# A Minibinder for Dynein Light Chain

The target was dynein light chain from leotiomyceta.

Target sequence: MADKGSAEAPREAKLEAQIKSADMTDDMQQEVIEVAQEAMGRFTIEKDIAQQIKKTFDERKGPTWHCIVGRNFGSFVTHETKHFIYFYLGHCAILLFKTQ

Starting binder sequence: GRIWHLIIGPDLVVRILAERIPNGKLRAKLKVKRDGEPEPRDYELIVPLKNGKLDEDDLEQKTKDKVKKELQ

A model of the two together, with the target as the first chain:
Amino acid sequence: MADKGSAEAPREAKLEAQIKSADMTDDMQQEVIEVAQEAMGRFTIEKDIAQQIKKTFDERKGPTWHCIVGRNFGSFVTHETKHFIYFYLGHCAILLFKTQ
Amino acid sequence: GRIWHLIIGPDLVVRILAERIPNGKLRAKLKVKRDGEPEPRDYELIVPLKNGKLDEDDLEQKTKDKVKKELQ
């Protein structure tokens, strides 16, 4: 029976989130961080990580979300109020925002 | 008004709130967040509209110039 769980989640250290700028509720910020941590555990290519995060938020919060994942980038974007976050997980920079 | 975010680097981010004002201009209220500072700093600048429209390149450049000047 593969119900166990003997594969309990490892207690390895999670990547630490460092929020650089947010226009977003605290609850949604935490949700973004958790979704991003999961995506980074499943994918290694930055485009795939970004796509997973965007798709998750399109489904949960409605379109249209945009996500950029990279090590160091600049940006100039417009966004819907209360729907913007820019943060690091480890050395990975993540930008997520909604338009429309 | 419209909101932009300008990410200059991981330690310097600007939130821009722009609203129309008379005489074909926009007022841009800047909230500048810099690592190591407990509060964002607030600044303001005026950007002319071109043909009744925001020139986003001009807004970006003037914002960068303002931030550079104020942070020395």
């Amino acid at each position: 029976m593969a119900d166990k769980g003997s594969a309990e989640a490892p207690r390895e250290a999670k990547l630490e989130a460092q929020i650089k700028s947010a226009d977003m509720t605290d609850d949604m910020q935490q949700e973004v961080i958790e979704v991003a941590q999961e995506a980074m555990g499943r994918f290694t290519i930055e485009k795939d990580i970004a796509q997973q995060i965007k798709k998750t938020f399109d489904e949960r919060k409605g379109p249209t979300w945009h996500c950029i994942v990279g090590r160091n980038f600049g940006s100039f974007v417009t966004h819907e109020t209360k729907h913007f976050i820019y943060f690091y997980l480890g050395h990975c920079a993540i930008l997520l925002f909604k338009t429309q | 008004g419209r909101i932009w975010h300008l990410i200059i680097g991981p330690d310097l981010v600007v939130r821009i709130l722009a609203e129309r004002i008379p005489n074909g201009k926009l007022r841009a209220k800047l909230k500048v967040k810099r690592d190591g500072e407990p509060e964002p700093r607030d600044y303001e600048l005026i950007v002319p509209l071109k043909n009744g429209k925001l020139d986003e390149d001009d807004l970006e450049q003037k914002t960068k110039d303002k931030v550079k000047k104020e942070l020395q």

All structures and outcomes described here were computed predictions, and none was confirmed by experiment.

## The helix and first strand beside the target's Phe76

The first round changed the binder's glutamate 56 to tryptophan, at a helix position that only grazed the target's Phe76. In silico, the mutant underperformed the starting design by a wide margin. It could not be placed reliably on the target, so no contacts explained the loss, and the starting design remained the current lead.

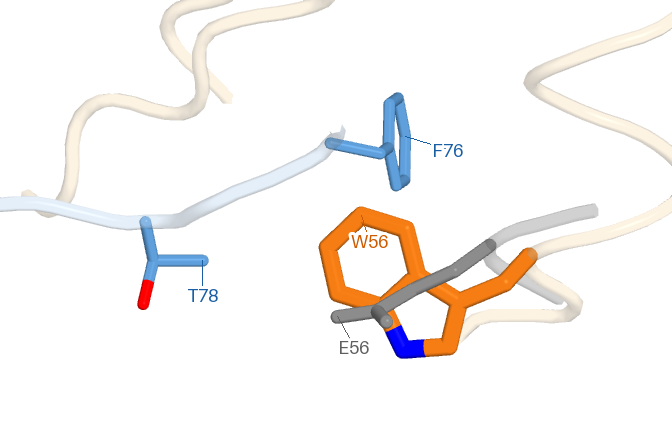
Glutamate 56 to tryptophan near the target's Phe76 and Thr78, with the old side chain gray, the new one orange and target residues blue. The close-ups each come from a single predicted structure, whose polar contacts are dashed; the text counts only contacts that most of the models share.

The second round mutated tryptophan 4 to isoleucine in the binder's first strand, where the indole ring had rested against the target's Phe76, Val77 and Thr78. This variant also underperformed badly and was dropped. No dependable bound arrangement emerged. Since isoleucine generally suits strands, the loss of a broad aromatic surface seemed a likelier cause than a disturbed backbone.

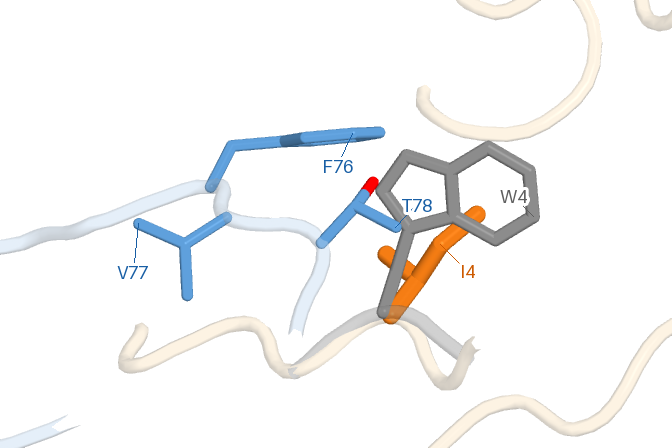
Tryptophan 4 to isoleucine beside the target's Phe76, Val77 and Thr78.

Two helix mutations came next, glutamate 56 to arginine and glutamate 60 to glycine. The binder's Glu60 had leaned on the target's Phe76, which Glu56 only brushed. The pair underperformed the current lead and was set aside. Both new residues made only marginal contact with Phe76. Glycine removed a packing side chain and may have loosened the helix, but its effect could not be separated from the arginine's.

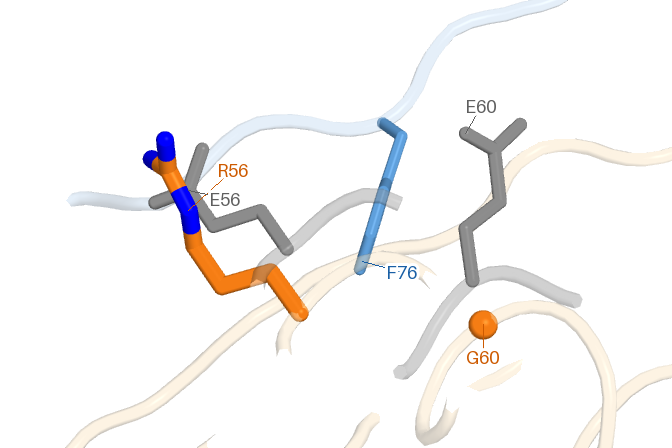
Glutamate 56 to arginine and glutamate 60 to glycine, with the target's Phe76.

## The strands and loop facing the target's Tyr86 and Tyr88

Round four changed proline 10 to leucine in the loop after the binder's first strand, where the proline lay against the target's Tyr88. The result underperformed heavily and was discarded. Its position on the target was uncertain. Proline restricts the backbone, so a more flexible loop was one possible explanation.

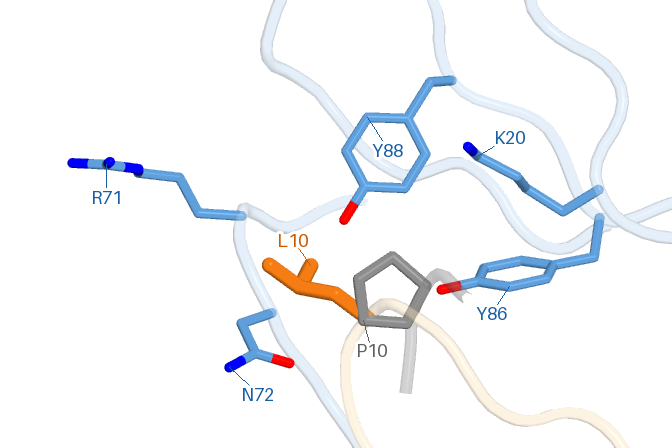
Proline 10 to leucine near the target's Asn72, Tyr86 and Tyr88.

In the binder's second strand, round five mutated valine 13 to serine, replacing a side chain that sat against the target's Ser21 and Tyr86. The variant outperformed the starting design in silico and became the current lead. Ser13 only skimmed the target's Lys20 and Ser21, but contacts shifted nearby. The binder's Ile7 now reached the target's Phe73, while the binder's His5 settled against Ser21 and gave up its hydrogen bond and packing with the target's His79. The smaller residue may have let the first strand seat more favorably.

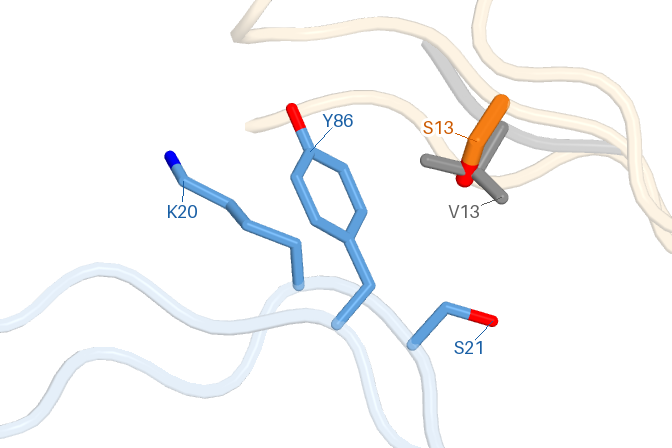
Valine 13 to serine beside the target's Lys20, Ser21 and Tyr86.

The sixth round changed isoleucine 7 to glutamine. This first-strand residue had nestled among the target's Phe73, Gly74, Ser75, Tyr86 and Leu95, with a hydrogen bond between its backbone and that of Ser75. The mutant greatly underperformed the current lead. Gln7 kept the backbone bond but lost Phe73 and Leu95. The binder's His5 also came away from the target's Ser21, and its Lys33 stopped packing against the target's Lys20. A polar amide was probably a poor match for this largely hydrophobic pocket.

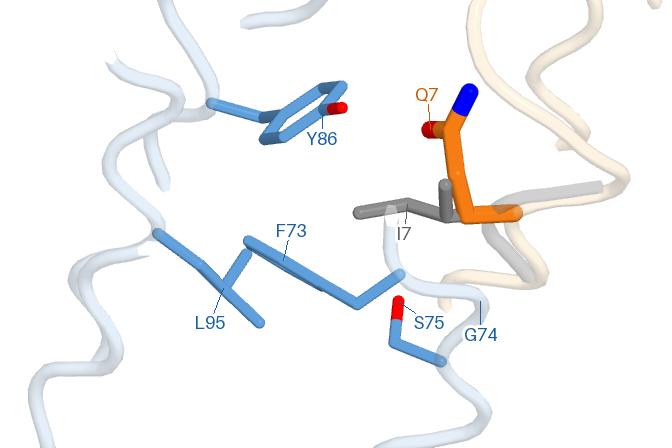
Isoleucine 7 to glutamine among the target's Phe73, Ser75, Tyr86 and Leu95.

Proline 10 to histidine followed. In the current lead, this loop proline touched the target's Tyr88, and its backbone accepted a hydrogen bond from the target's Lys20. The change underperformed by a large margin. His10 kept neither interaction intact, making only glancing contact with the target's Lys20, Asn72, Tyr86 and Tyr88. Proline's compact, rigid ring may have been what held the loop close.

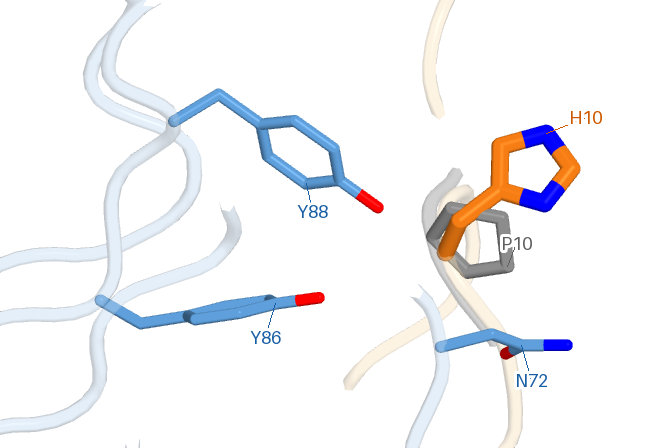
Proline 10 to histidine near the target's Asn72, Tyr86 and Tyr88.

Round eight mutated the binder's isoleucine 7 to valine, taking one carbon from the side chain that reached the target's Phe73, Tyr86 and Leu95. In silico, this underperformed severely. Val7 retained the target's Gly74, Ser75 and Tyr86 but fell short of Phe73 and Leu95, and the binder's Lys33 lost its hydrogen bond to the backbone of the target's Lys20. The pocket apparently required reach as well as hydrophobicity.

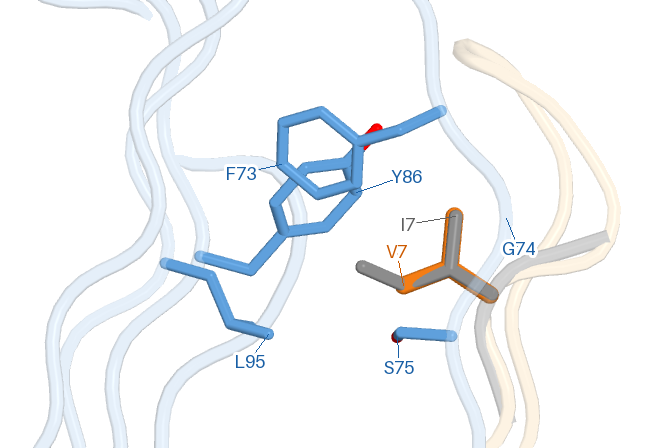
Isoleucine 7 to valine among the target's Phe73, Ser75, Tyr86 and Leu95.

## The first strand along the target's Phe76 to Thr78

The ninth round changed the binder's tryptophan 4 to proline, removing the ring that covered the target's Phe76, Val77 and Thr78. The design underperformed the current lead sharply, and no trustworthy complex was predicted. Proline lacks both an aromatic face and a backbone amide hydrogen, and it probably distorted a strand that paired directly with the target.

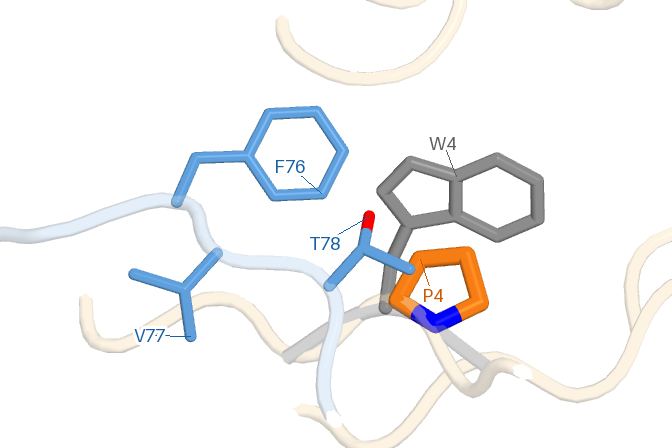
Tryptophan 4 to proline beside the target's Phe76, Val77 and Thr78.

The tenth round changed tryptophan 4 to phenylalanine, opposite the same three target residues. This version outperformed the current lead in silico and replaced it, carrying Phe4 forward alongside Ser13. Phenylalanine touched the same partners, so the contacts did not explain the gain. A single ring may have preserved the flat packing surface while fitting the space more easily.

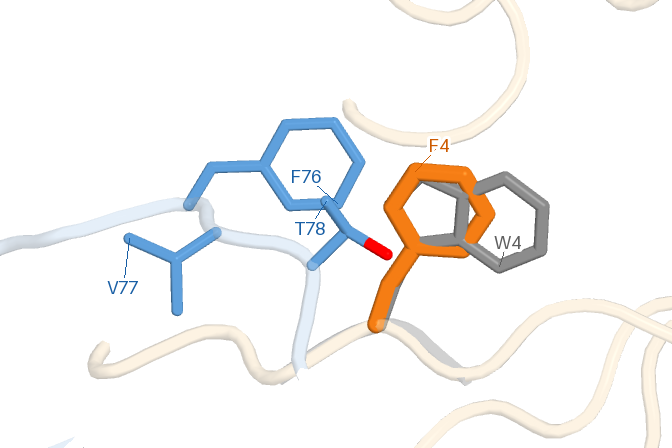
Tryptophan 4 to phenylalanine beside the target's Phe76, Val77 and Thr78.

## The paired strand and its flanks

Round eleven tried proline 10 to leucine in the updated binder, whose loop proline still met the target's Tyr88. Once again the mutation underperformed by a wide margin. This time a complex could be modelled, with Leu10 against the target's Asn72 and Tyr88. Contact with the tyrosine was thus not enough, which supported the idea that proline mattered for the shape of the loop.

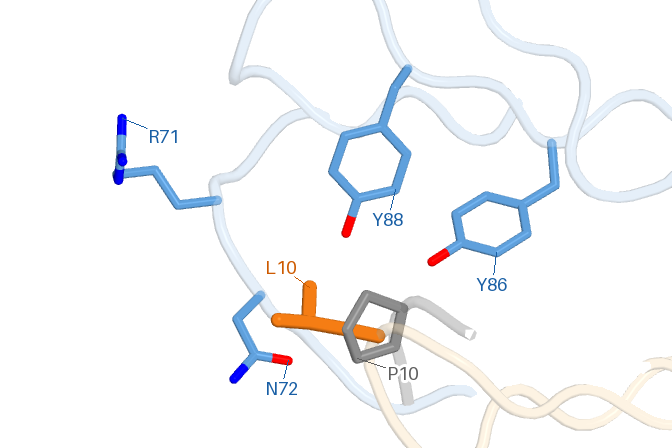
Proline 10 to leucine with the target's Arg71, Asn72, Tyr86 and Tyr88.

Round twelve combined lysine 33 to leucine, in the binder's third strand, with glutamate 56 to tyrosine in its helix. Lys33 had lain along the target's Lys20 and hydrogen-bonded to its backbone, while Glu56 scarcely met the target's Phe76. The combination underperformed heavily. Leu33 merely grazed the target's Ser21, and Tyr56 gained no real hold on Phe76. The lost hydrogen bond was a plausible cause, but so was another bulky aromatic residue at position 56.

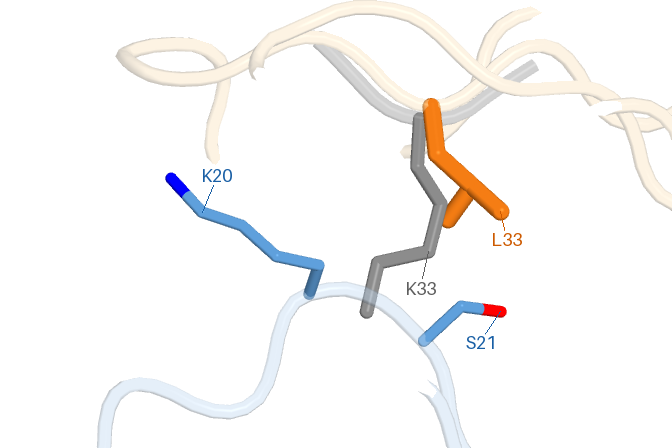
Lysine 33 to leucine near the target's Lys20 and Ser21.

The next round paired isoleucine 7 to asparagine with proline 10 to tyrosine, altering the binder residues that occupied the target's Phe73 and Leu95 pocket and touched its Tyr88. The double mutant greatly underperformed the current lead. It had no reliable placement on the target. Both positions had already proved sensitive alone, and the loss could not be assigned to either.

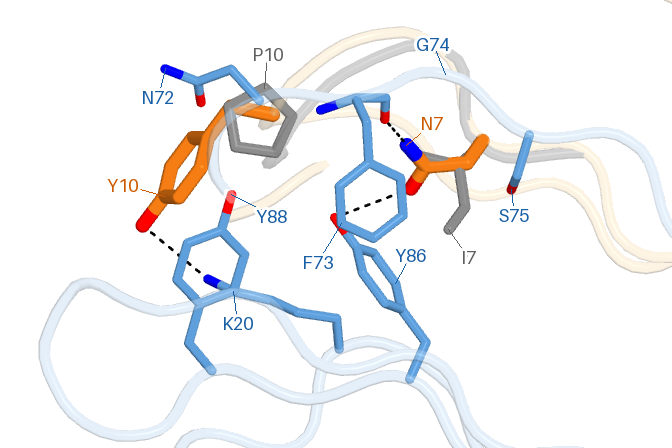
Isoleucine 7 to asparagine and proline 10 to tyrosine near the target's Phe73, Tyr86 and Tyr88.

Round fourteen mutated the binder's phenylalanine 4 to leucine, where the ring had spanned the target's Phe76, Val77 and Thr78. The variant underperformed badly in silico. Leu4 held only Phe76, and the neighboring binder residue Ile3 lost the hydrogen bond from its backbone to Thr78. A branched aliphatic group seemed unable to cover this stretch as a flat ring did.

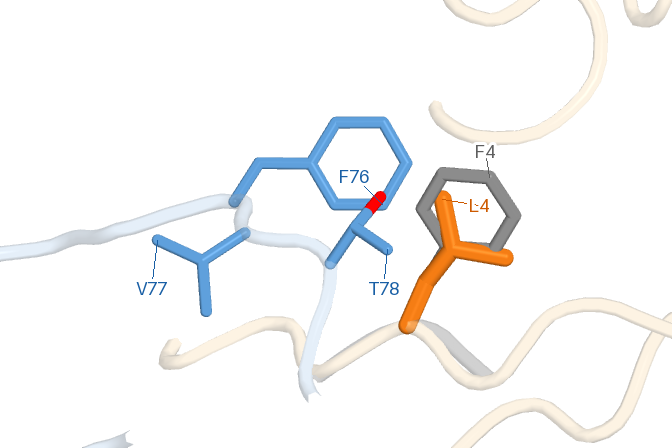
Phenylalanine 4 to leucine beside the target's Phe76, Val77 and Thr78.

## The binder's sheet beyond the contact surface

Round fifteen changed leucine 17 to aspartate in the binder's second strand and aspartate 42 to leucine in its fourth. Neither original residue had a consistent contact with the target. Together the mutations outperformed the current lead in silico, and both were kept. The new residues made no steady contact either, but the binder's Arg15 regained a salt bridge with the target's Asp23, seen in the starting design and since lost. An indirect adjustment of the binder's sheet was possible, although neither mutation could be credited alone.

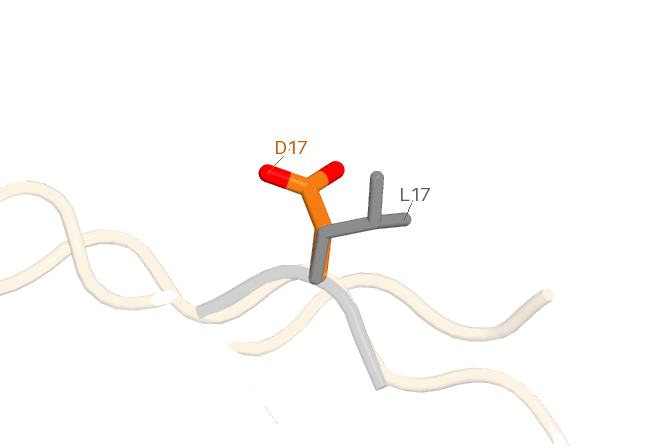
Leucine 17 to aspartate, with no target residue near enough to be drawn.

## The side chains of the first strand

The sixteenth round changed the binder's isoleucine 7 to histidine, in the pocket lined by the target's Phe73, Gly74, Ser75, Tyr86 and Leu95. It underperformed the current lead severely, and no convincing bound structure was obtained. The rigid, polar imidazole presumably matched neither the shape nor the chemistry of the site.

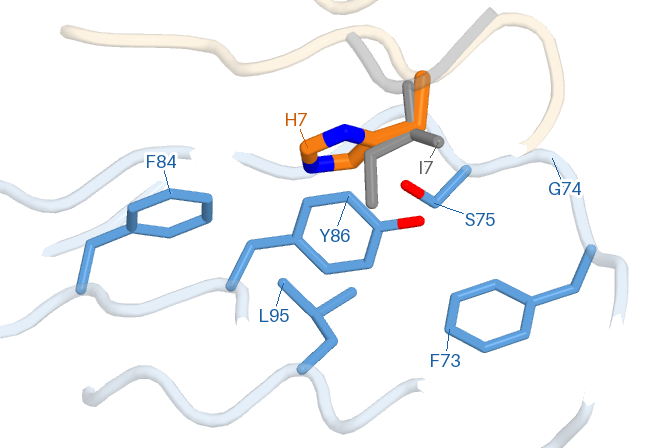
Isoleucine 7 to histidine among the target's Phe73, Phe84, Tyr86 and Leu95.

Isoleucine 7 to threonine was then combined with glutamate 60 to methionine. The binder's Ile7 had filled that same pocket, and its helical Glu60 had rested on the target's Phe76. The pair underperformed by a large margin. Met60 kept the Phe76 contact, while Thr7 added hydrogen bonds to the target's Ser75 and still touched Tyr86, but lost Phe73 and Leu95. Elsewhere, the binder's His5 and Gly9 gained hydrogen bonds to the target's His79 and Tyr86, respectively, and its Ile3 lost backbone pairing with His79. The new polar contacts apparently did not make up for an underfilled pocket, though methionine may have shared the blame.

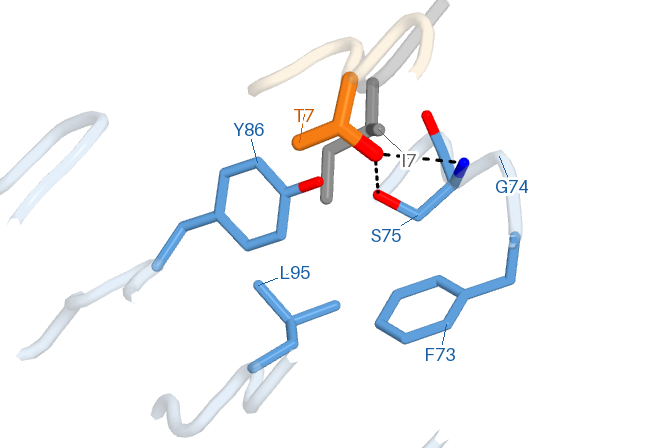
Isoleucine 7 to threonine among the target's Phe73, Ser75, Tyr86 and Leu95.

Round eighteen mutated the binder's phenylalanine 4 to methionine, replacing the ring that lay over the target's Phe76, Val77 and Thr78. In silico, the mutant greatly underperformed the current lead. Met4 reached all three residues, yet the binder's Ile3 lost its backbone hydrogen bond to Thr78, as it had with leucine. A flexible chain could touch the same partners but probably did not brace the strand as an aromatic ring did.

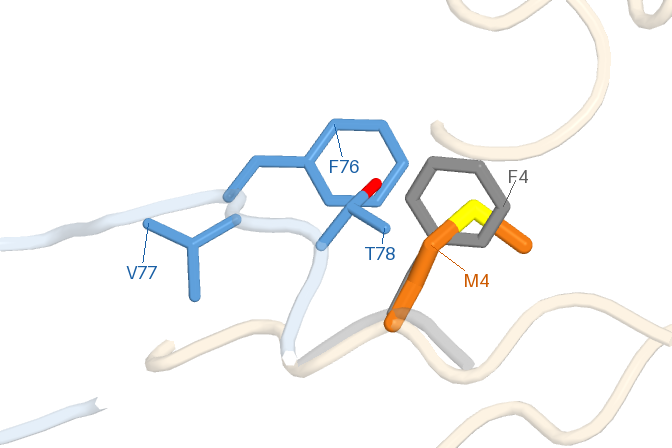
Phenylalanine 4 to methionine beside the target's Phe76, Val77 and Thr78.

## The interface as a whole

The best design was the lead from round fifteen, which far outperformed the starting design in silico. It carried tryptophan 4 to phenylalanine, valine 13 to serine, leucine 17 to aspartate and aspartate 42 to leucine, and its interface was predicted with confidence.

Final binder sequence: GRIFHLIIGPDLSVRIDAERIPNGKLRAKLKVKRDGEPEPRLYELIVPLKNGKLDEDDLEQKTKDKVKKELQ

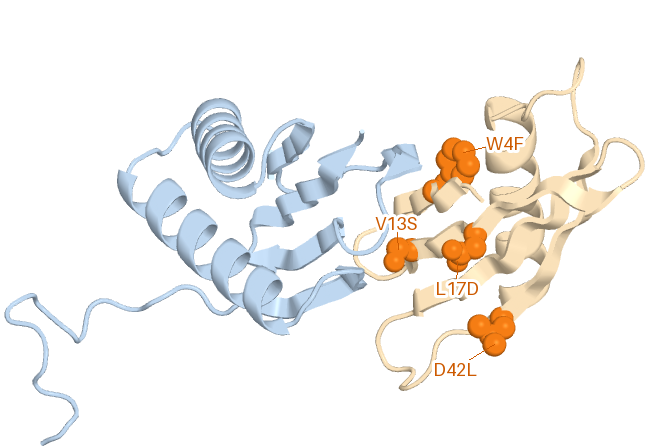
The final complex, with the target pale blue, the binder pale orange and the side chains that differ from the start as orange spheres.

The predictions favored a binder whose first strand paired with the target's, joining the backbones of Ile3, His5 and Ile7 to those of the target's His79, Val77 and Ser75. At binder position 4 they favored an aromatic ring over the target's Phe76 to Thr78, with phenylalanine ahead of tryptophan. At position 7 they favored isoleucine, which was hydrophobic and long enough to reach the target's Phe73 and Leu95. Proline was preferred at position 10, against the target's Tyr88, and serine did better than valine at position 13.

Around this core, the favored design set Leu6 and Glu60 against the target's Phe76. Its Asp11 and Asp35 formed salt bridges with the target's Lys20, its Lys33 bonded to that residue's backbone, and its Arg15 paired with the target's Asp23, although none of these binder residues was mutated alone. The binder's Asp17 and Leu42 were favored as a pair, away from direct contact.

The predictions disfavored aliphatic residues or proline at binder position 4, shorter or polar residues at position 7, and every replacement tried for Pro10. They also disfavored tryptophan at position 56 and, less conclusively, the removal of Lys33 or Glu60.